Biochemist: The target is an outer membrane lipoprotein from Afifella, possibly a single domain of it, and the binder is a 69-residue minibinder.

Target sequence: MHTRYITAAVLLSAAFLAGCQTGIGGREISSPVEGRWMSSDRVFVSTFSNGAMTTEDAKTGAQLATGSYNMAGPQTVEISWYSIATKQQRAATCTLAGSSSMTCRQPGASFTLHRV

Starting binder: MEVSDERLEALVEALSRAENPRDSAAIIADLYPADAVRSKIRRLRERGGERGRRIARYLARELRENLSQ

Co-folded model of the target and the binder:
Amino acid sequence: MHTRYITAAVLLSAAFLAGCQTGIGGREISSPVEGRWMSSDRVFVSTFSNGAMTTEDAKTGAQLATGSYNMAGPQTVEISWYSIATKQQRAATCTLAGSSSMTCRQPGASFTLHRV
Amino acid sequence: MEVSDERLEALVEALSRAENPRDSAAIIADLYPADAVRSKIRRLRERGGERGRRIARYLARELRENLSQ
Repeated sequence: MHTRYITAAVLLSAAFLAGCQTGIGGREISSPVEGRWMSSDRVFVSTFSNGAMTTEDAKTGAQLATGSYNMAGPQTVEISWYSIATKQQRAATCTLAGSSSMTCRQPGASFTLHRV
Repeated sequence: MEVSDERLEALVEALSRAENPRDSAAIIADLYPADAVRSKIRRLRERGGERGRRIARYLARELRENLSQ
């Protein structure tokens, strides 16, 4: 029911270990792009996890691309992917706008992703 | 609601509202096989109205660019 299984409520003592885990690390390992993102035209969904990226057709789930990403700054991510159907290696630089939107640019095109 | 008609209308609406519909068409032409892109073009021309024909022109241009490379 409620909620926070643990009782971190045991309060601060447990919290200092959990707190250390909670983000005092100062590393962007779990970056702000982690998760699932749908293109604004709802054609595809990209999933970012642990440095890897996959892209699927939003309707069918068919895999369209696979790749990787690296943070280039606090709100800037560089993505590299291989398009399975066209056999093309592509790259884009994305800029986050808040926590739920990012605009990605590649030579010749741009696209926007929204967190789902 | 015929699934193909409503899906096509939703696709046309989404691409028409995109900040850069030509850019969206370029991404679609990059990620999908040429046969699938041609199928979307054909359906947009047949059932997409004026907006669908505009989107289809974007897709056709991008498909030609990809094939000539």

What is the site like?

Structural biologist: It spans strands and loops, mixing the target's hydrophobic Val43, Phe44, Leu64 and Phe111 with its charged Asp41, Asp57, Lys59 and Arg90. The binder meets it mainly through helix 2 and the following loop. All structures and binding effects here come from computation, not measurement.

Biochemist: What happens with tyrosine in place of the binder's Leu11 and lysine in place of Pro33?

Structural biologist: The calculation disfavors that candidate. Originally Leu11 grazes target Val43, and Pro33 rests against target Ala85. The mutant cannot be placed reliably, so its contacts offer no explanation.

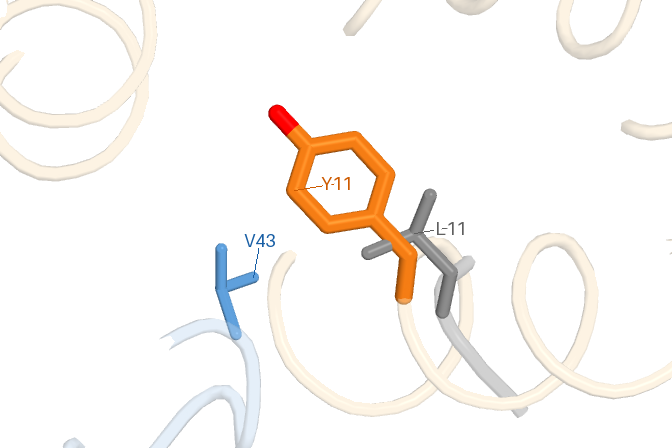
Tyrosine in place of Leu11 near target Val43, with the old side chain gray, the new one orange and target residues blue. Each close-up shows one of several predicted models, with close polar atoms joined by dashes; only those that persist from model to model count as bonds in the text.

Biochemist: And alanine in place of Leu11, with aspartate in place of Leu31?

Structural biologist: Strongly disfavored, with no dependable pose. Leu31 normally lies against target Phe44 and Leu64. Burying a carboxylate there is probably costly, though either mutation could contribute.

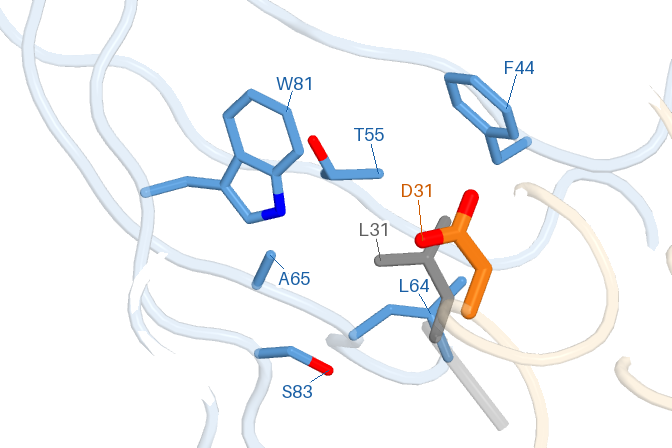
Aspartate in place of Leu31, overlaid on the earlier pose, with target Phe44, Leu64 and Trp81.

Biochemist: What about serine in place of Arg7 and valine in place of Ile27?

Structural biologist: The calculation is indifferent, so the starting design remains the incumbent. Serine only brushes target Lys59, which arginine leans on. Valine, still branched and hydrophobic, keeps isoleucine's contacts with target Phe44 and Phe111.

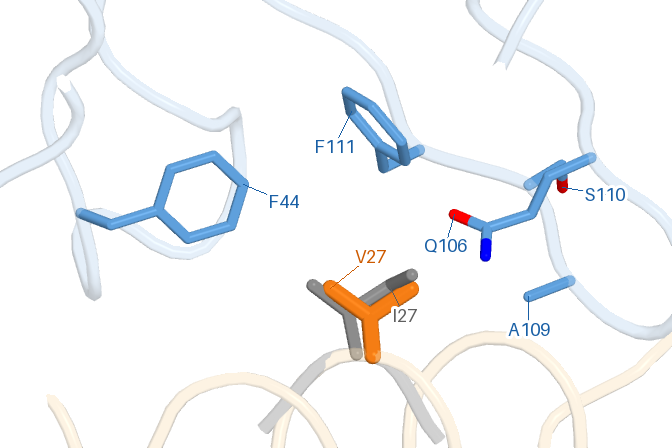
Valine in place of Ile27, with target Phe44 and Phe111.

Biochemist: Glutamate in place of Ala29, alone?

Structural biologist: That is heavily disfavored. Ala29, in helix 2, scarcely reaches target Thr86, and the mutant's pose is uncertain. A larger, charged side chain may fit poorly here.

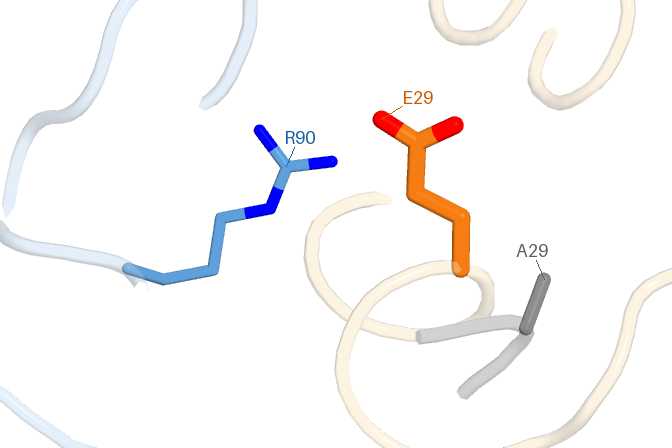
Glutamate in place of Ala29, with target Arg90.

Biochemist: How about glutamate in place of Ala10 and asparagine in place of Asp23?

Structural biologist: The pair is strongly favored and becomes the incumbent. Ala10 has no steady partner, whereas Glu10 forms a salt bridge with target Lys59. Asn23 keeps aspartate's hydrogen bonds to target Ser110 without the charge. Binder Arg7 also gains packing against target Asp57 and Thr60, and target Val43 trades binder Ile28 for Leu11. Helix 1 may be better anchored, but neither mutation is isolated.

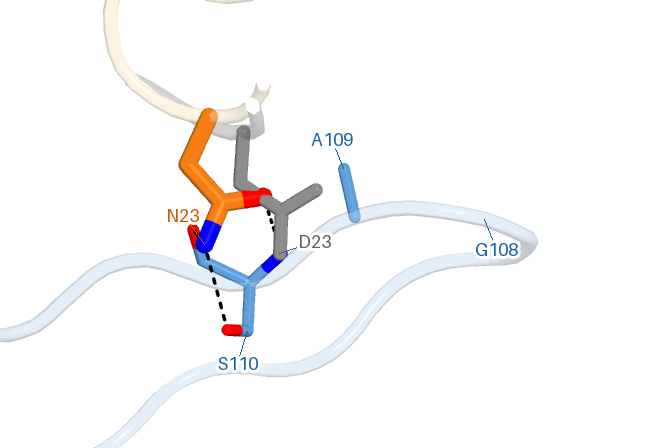
Asparagine in place of Asp23, with target Gly108, Ala109 and Ser110.

Biochemist: Glutamine in place of Leu11, plus phenylalanine in place of Ile27?

Structural biologist: The calculation sharply disfavors them and yields no trustworthy pose. In the incumbent, both positions contact target Val43, and Ile27 also meets target Phe44. Glutamine may be too polar for that patch, or the ring too bulky.

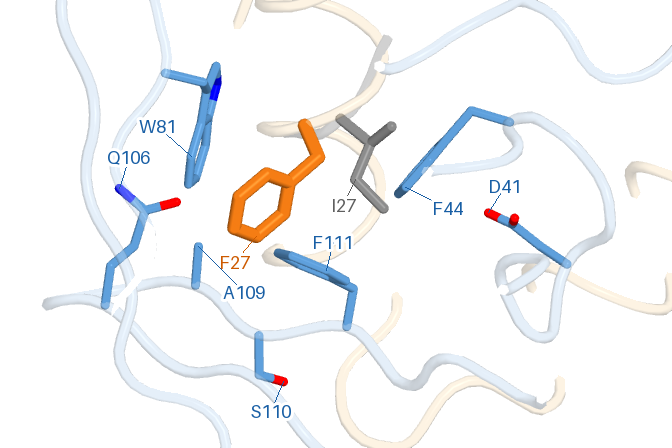
Phenylalanine in place of Ile27, with target Phe44, Trp81 and Phe111.

Biochemist: What of serine in place of Arg7, now with threonine in place of Asn23?

Structural biologist: Strongly disfavored, and the pose is unresolved. The incumbent's Arg7 forms a salt bridge with target Asp57 and hydrogen bonds to the backbone of target Arg42 and Val43, while Asn23 bonds to target Ser110. Serine is tolerated in the earlier pairing, so arginine may matter more now, or threonine may be responsible.

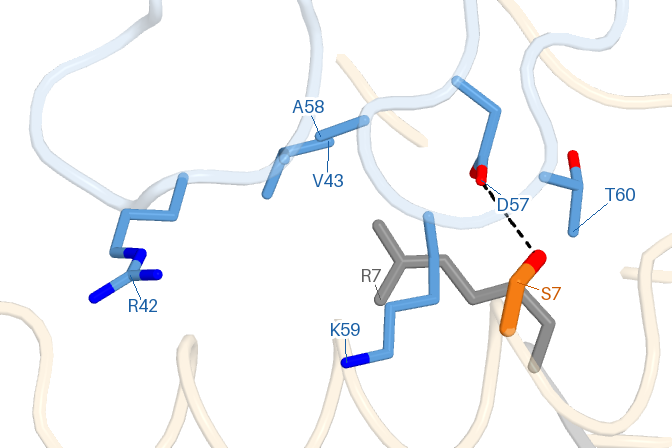
Serine in place of Arg7, with target Arg42, Val43, Asp57 and Lys59.

Biochemist: And alanine in place of Glu62?

Structural biologist: It is favored by the calculation and carried forward. Neither residue at this helix 4 position has a steady target contact. Binder Met1 gains packing against target Ile84 and Ala85, but the link is unclear.

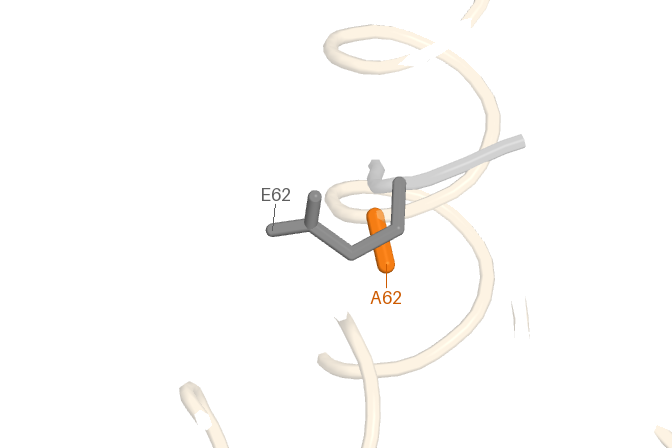
Alanine in place of Glu62, with no target residue close enough to draw.

Biochemist: Next door, glutamate in place of Arg61?

Structural biologist: The result is level, and the incumbent stays. Neither side chain engages the target. Binder Asn23 gains contact with target Ala109 while losing a hydrogen bond to target Ser110.

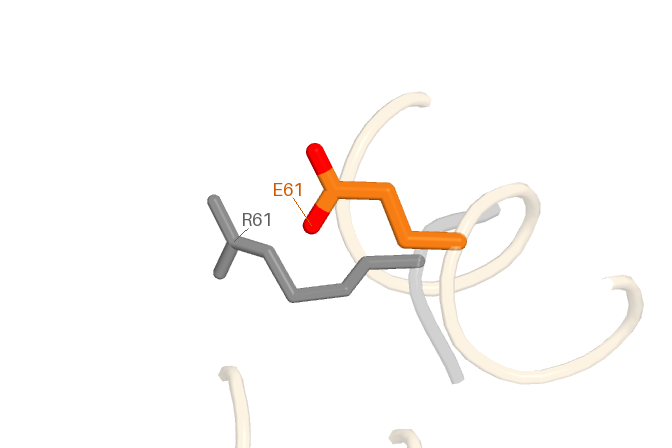
Glutamate in place of Arg61, with no target residue nearby.

Biochemist: Leucine in place of Lys40, together with glutamate in place of Arg64?

Structural biologist: The calculation strongly favors this candidate, making it the incumbent. These positions, in helices 3 and 4, lack steady target contacts before and after. Binder Met1 shifts to target Leu64, Asn23 settles against target Ala109 and Ser110, and Arg7 loses its bond to target Arg42. That hardly explains so large a gain. Reduced positive charge or steadier helices might contribute.

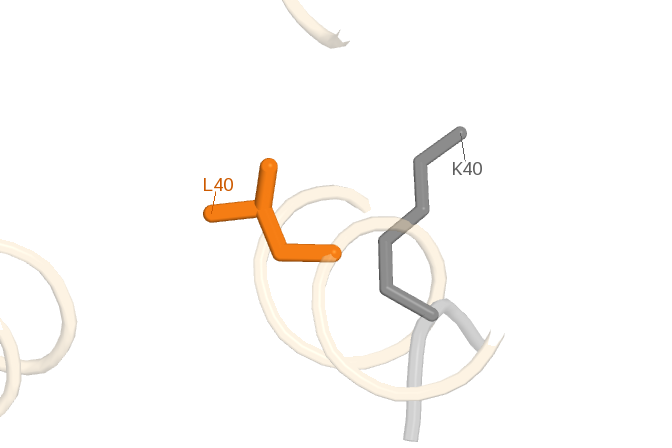
Leucine in place of Lys40, with no target residue within drawing range.

Biochemist: What about serine in place of Ala14 and aspartate in place of Asn23?

Structural biologist: Neither favored nor disfavored, so neither is kept. Ala14 skims target Asp41, and serine adds a hydrogen bond to its backbone. Aspartate reproduces asparagine's contacts with target Ala109 and Ser110, suggesting that either can serve.

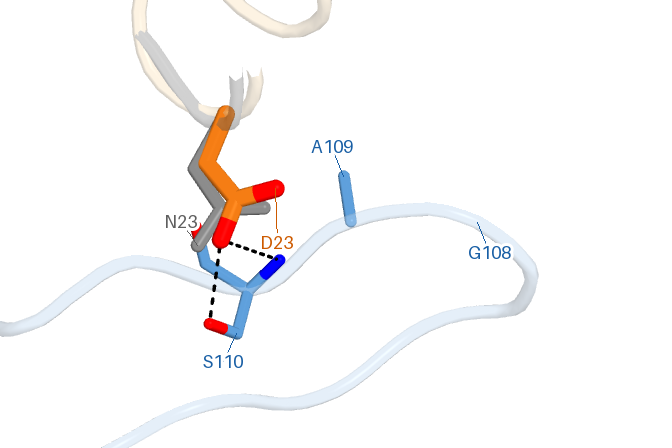
Aspartate in place of Asn23, with target Gly108, Ala109 and Ser110.

Biochemist: Lysine in place of Arg7, with methionine in place of Leu31?

Structural biologist: This pair is disfavored. Lysine retains the salt bridge to target Asp57 but loses the backbone bond to target Val43 and contact with target Thr60. Methionine keeps leucine's partners and adds target Thr55. Elsewhere, binder Glu6 replaces Glu10 at target Lys59, while binder Ser24 and Ile28 lose target Asp41 and Val43, respectively. Charge alone may not replace arginine's hydrogen bonding, though methionine could share the blame.

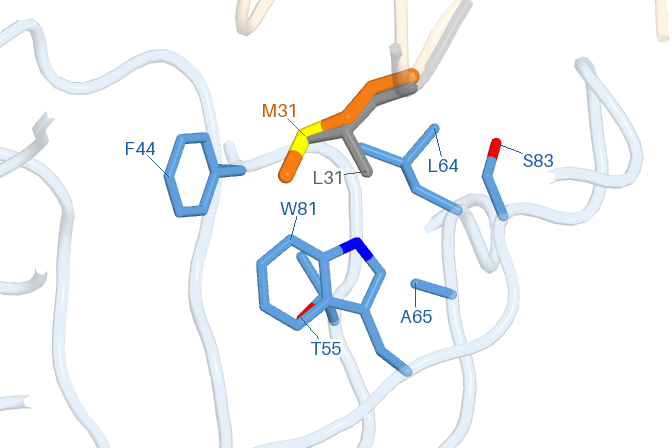
Methionine in place of Leu31, with target Phe44, Thr55 and Leu64.

Biochemist: And histidine in place of Ala29?

Structural biologist: The calculation disfavors it. Like alanine, histidine only grazes target Thr86, but binder Asn66 loses its hydrogen bonds to target Gln88 and Arg90. Together with the glutamate result, this suggests the position needs something small.

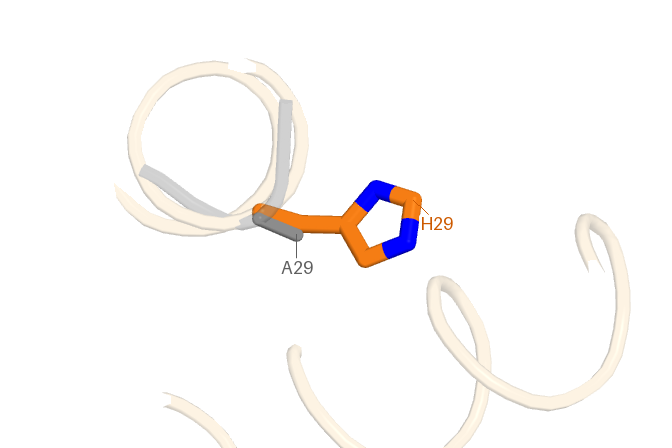
Histidine in place of Ala29, with no target residue close enough to show.

Biochemist: How do valine in place of Ala14 and glycine in place of Asp30 fare?

Structural biologist: About even, leaving the incumbent unchanged. Valine sits more fully against target Asp41 and Val43. Glycine keeps a backbone bond to target Ser83 but gives up the one to target Thr86 and the salt bridge to target Arg90. Binder Asn23 and Ser24 also lose hydrogen bonds. The added packing may offset these losses.

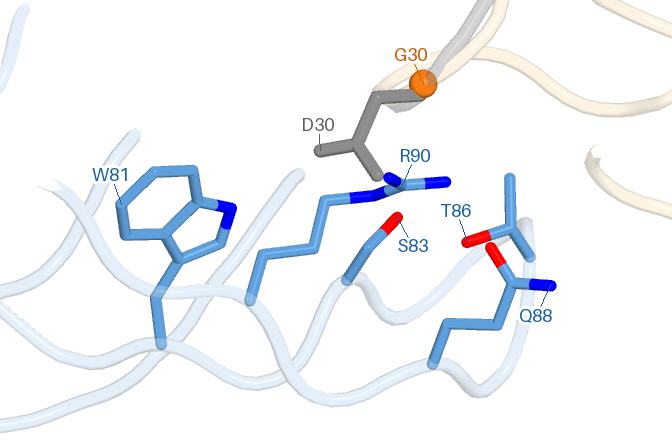
Glycine in place of Asp30, with target Ser83, Thr86 and Arg90.

Biochemist: Glutamate in place of Leu11, by itself?

Structural biologist: It is strongly disfavored by the calculation. Leucine nestles against target Val43, which glutamate hardly reaches. Binder Arg7 loses target Thr60, and Ser24 loses its bond to target Asp41. Leucine's size and hydrophobicity probably both matter, consistent with the tyrosine, alanine and glutamine candidates.

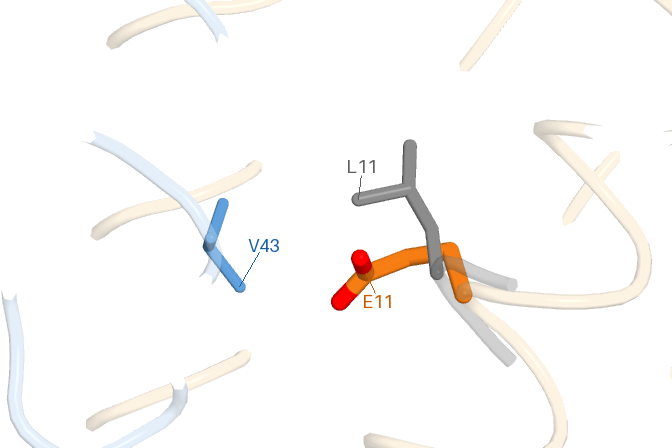
Glutamate in place of Leu11, with target Val43.

Biochemist: Glutamine in place of Arg7, and glutamate in place of Asp30?

Structural biologist: The calculation has no real preference, so the incumbent stands. Glutamine hydrogen-bonds to target Asp57 instead of forming a salt bridge. Glutamate preserves aspartate's backbone bonds and its bridge to target Arg90, adding a hydrogen bond to target Gln106.

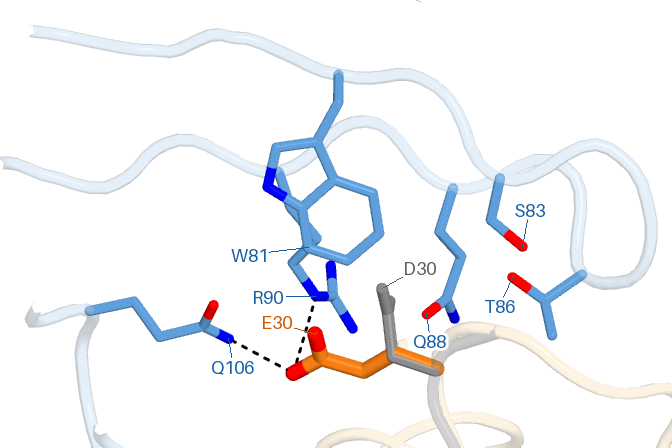
Glutamate in place of Asp30, with target Ser83, Thr86, Arg90 and Gln106.

Biochemist: Which design is best overall?

Structural biologist: The one carrying Glu10, Asn23, Leu40, Ala62 and Glu64. It is strongly favored over the start, with a confidently predicted interface.

Final binder: MEVSDERLEELVEALSRAENPRNSAAIIADLYPADAVRSLIRRLRERGGERGRRIARYLARALEENLSQ

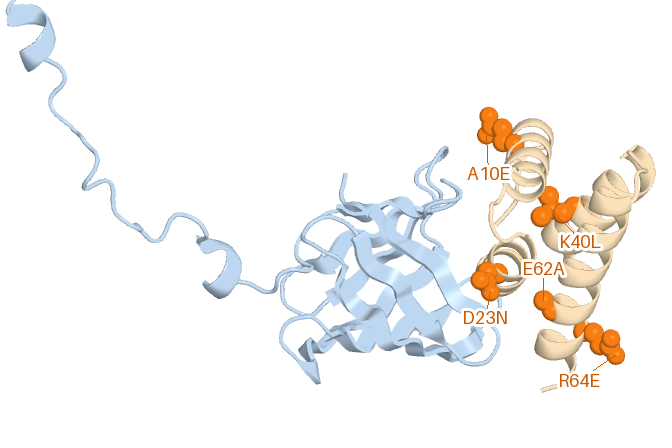
The final complex, with the target pale blue, the binder pale orange and side chains that differ from the start as orange spheres.

Biochemist: So what does this target want from a binder?

Structural biologist: The predictions favor aliphatic side chains at the center: binder Leu11 and Ile28 on target Val43, Ile27 on target Phe44 and Phe111, and Leu31 on target Phe44 and Leu64. Binder Tyr32 packs alongside and hydrogen-bonds to target Asp57.

Around that center, they favor complementary polar groups: binder Arg7 for target Asp57, Glu10 for target Lys59, and asparagine or aspartate at position 23 for target Ser110. An acid at binder position 30 suits target Arg90, although paired mutations show tolerance for glycine there and for glutamine at position 7.

The predictions argue against polar replacements for Leu11 and larger residues at position 29. Less certainly, they argue against charge at 31 and an aromatic ring at 27. They also favor Ala62 and the Leu40 and Glu64 pair, so binder positions away from the interface deserve attention too.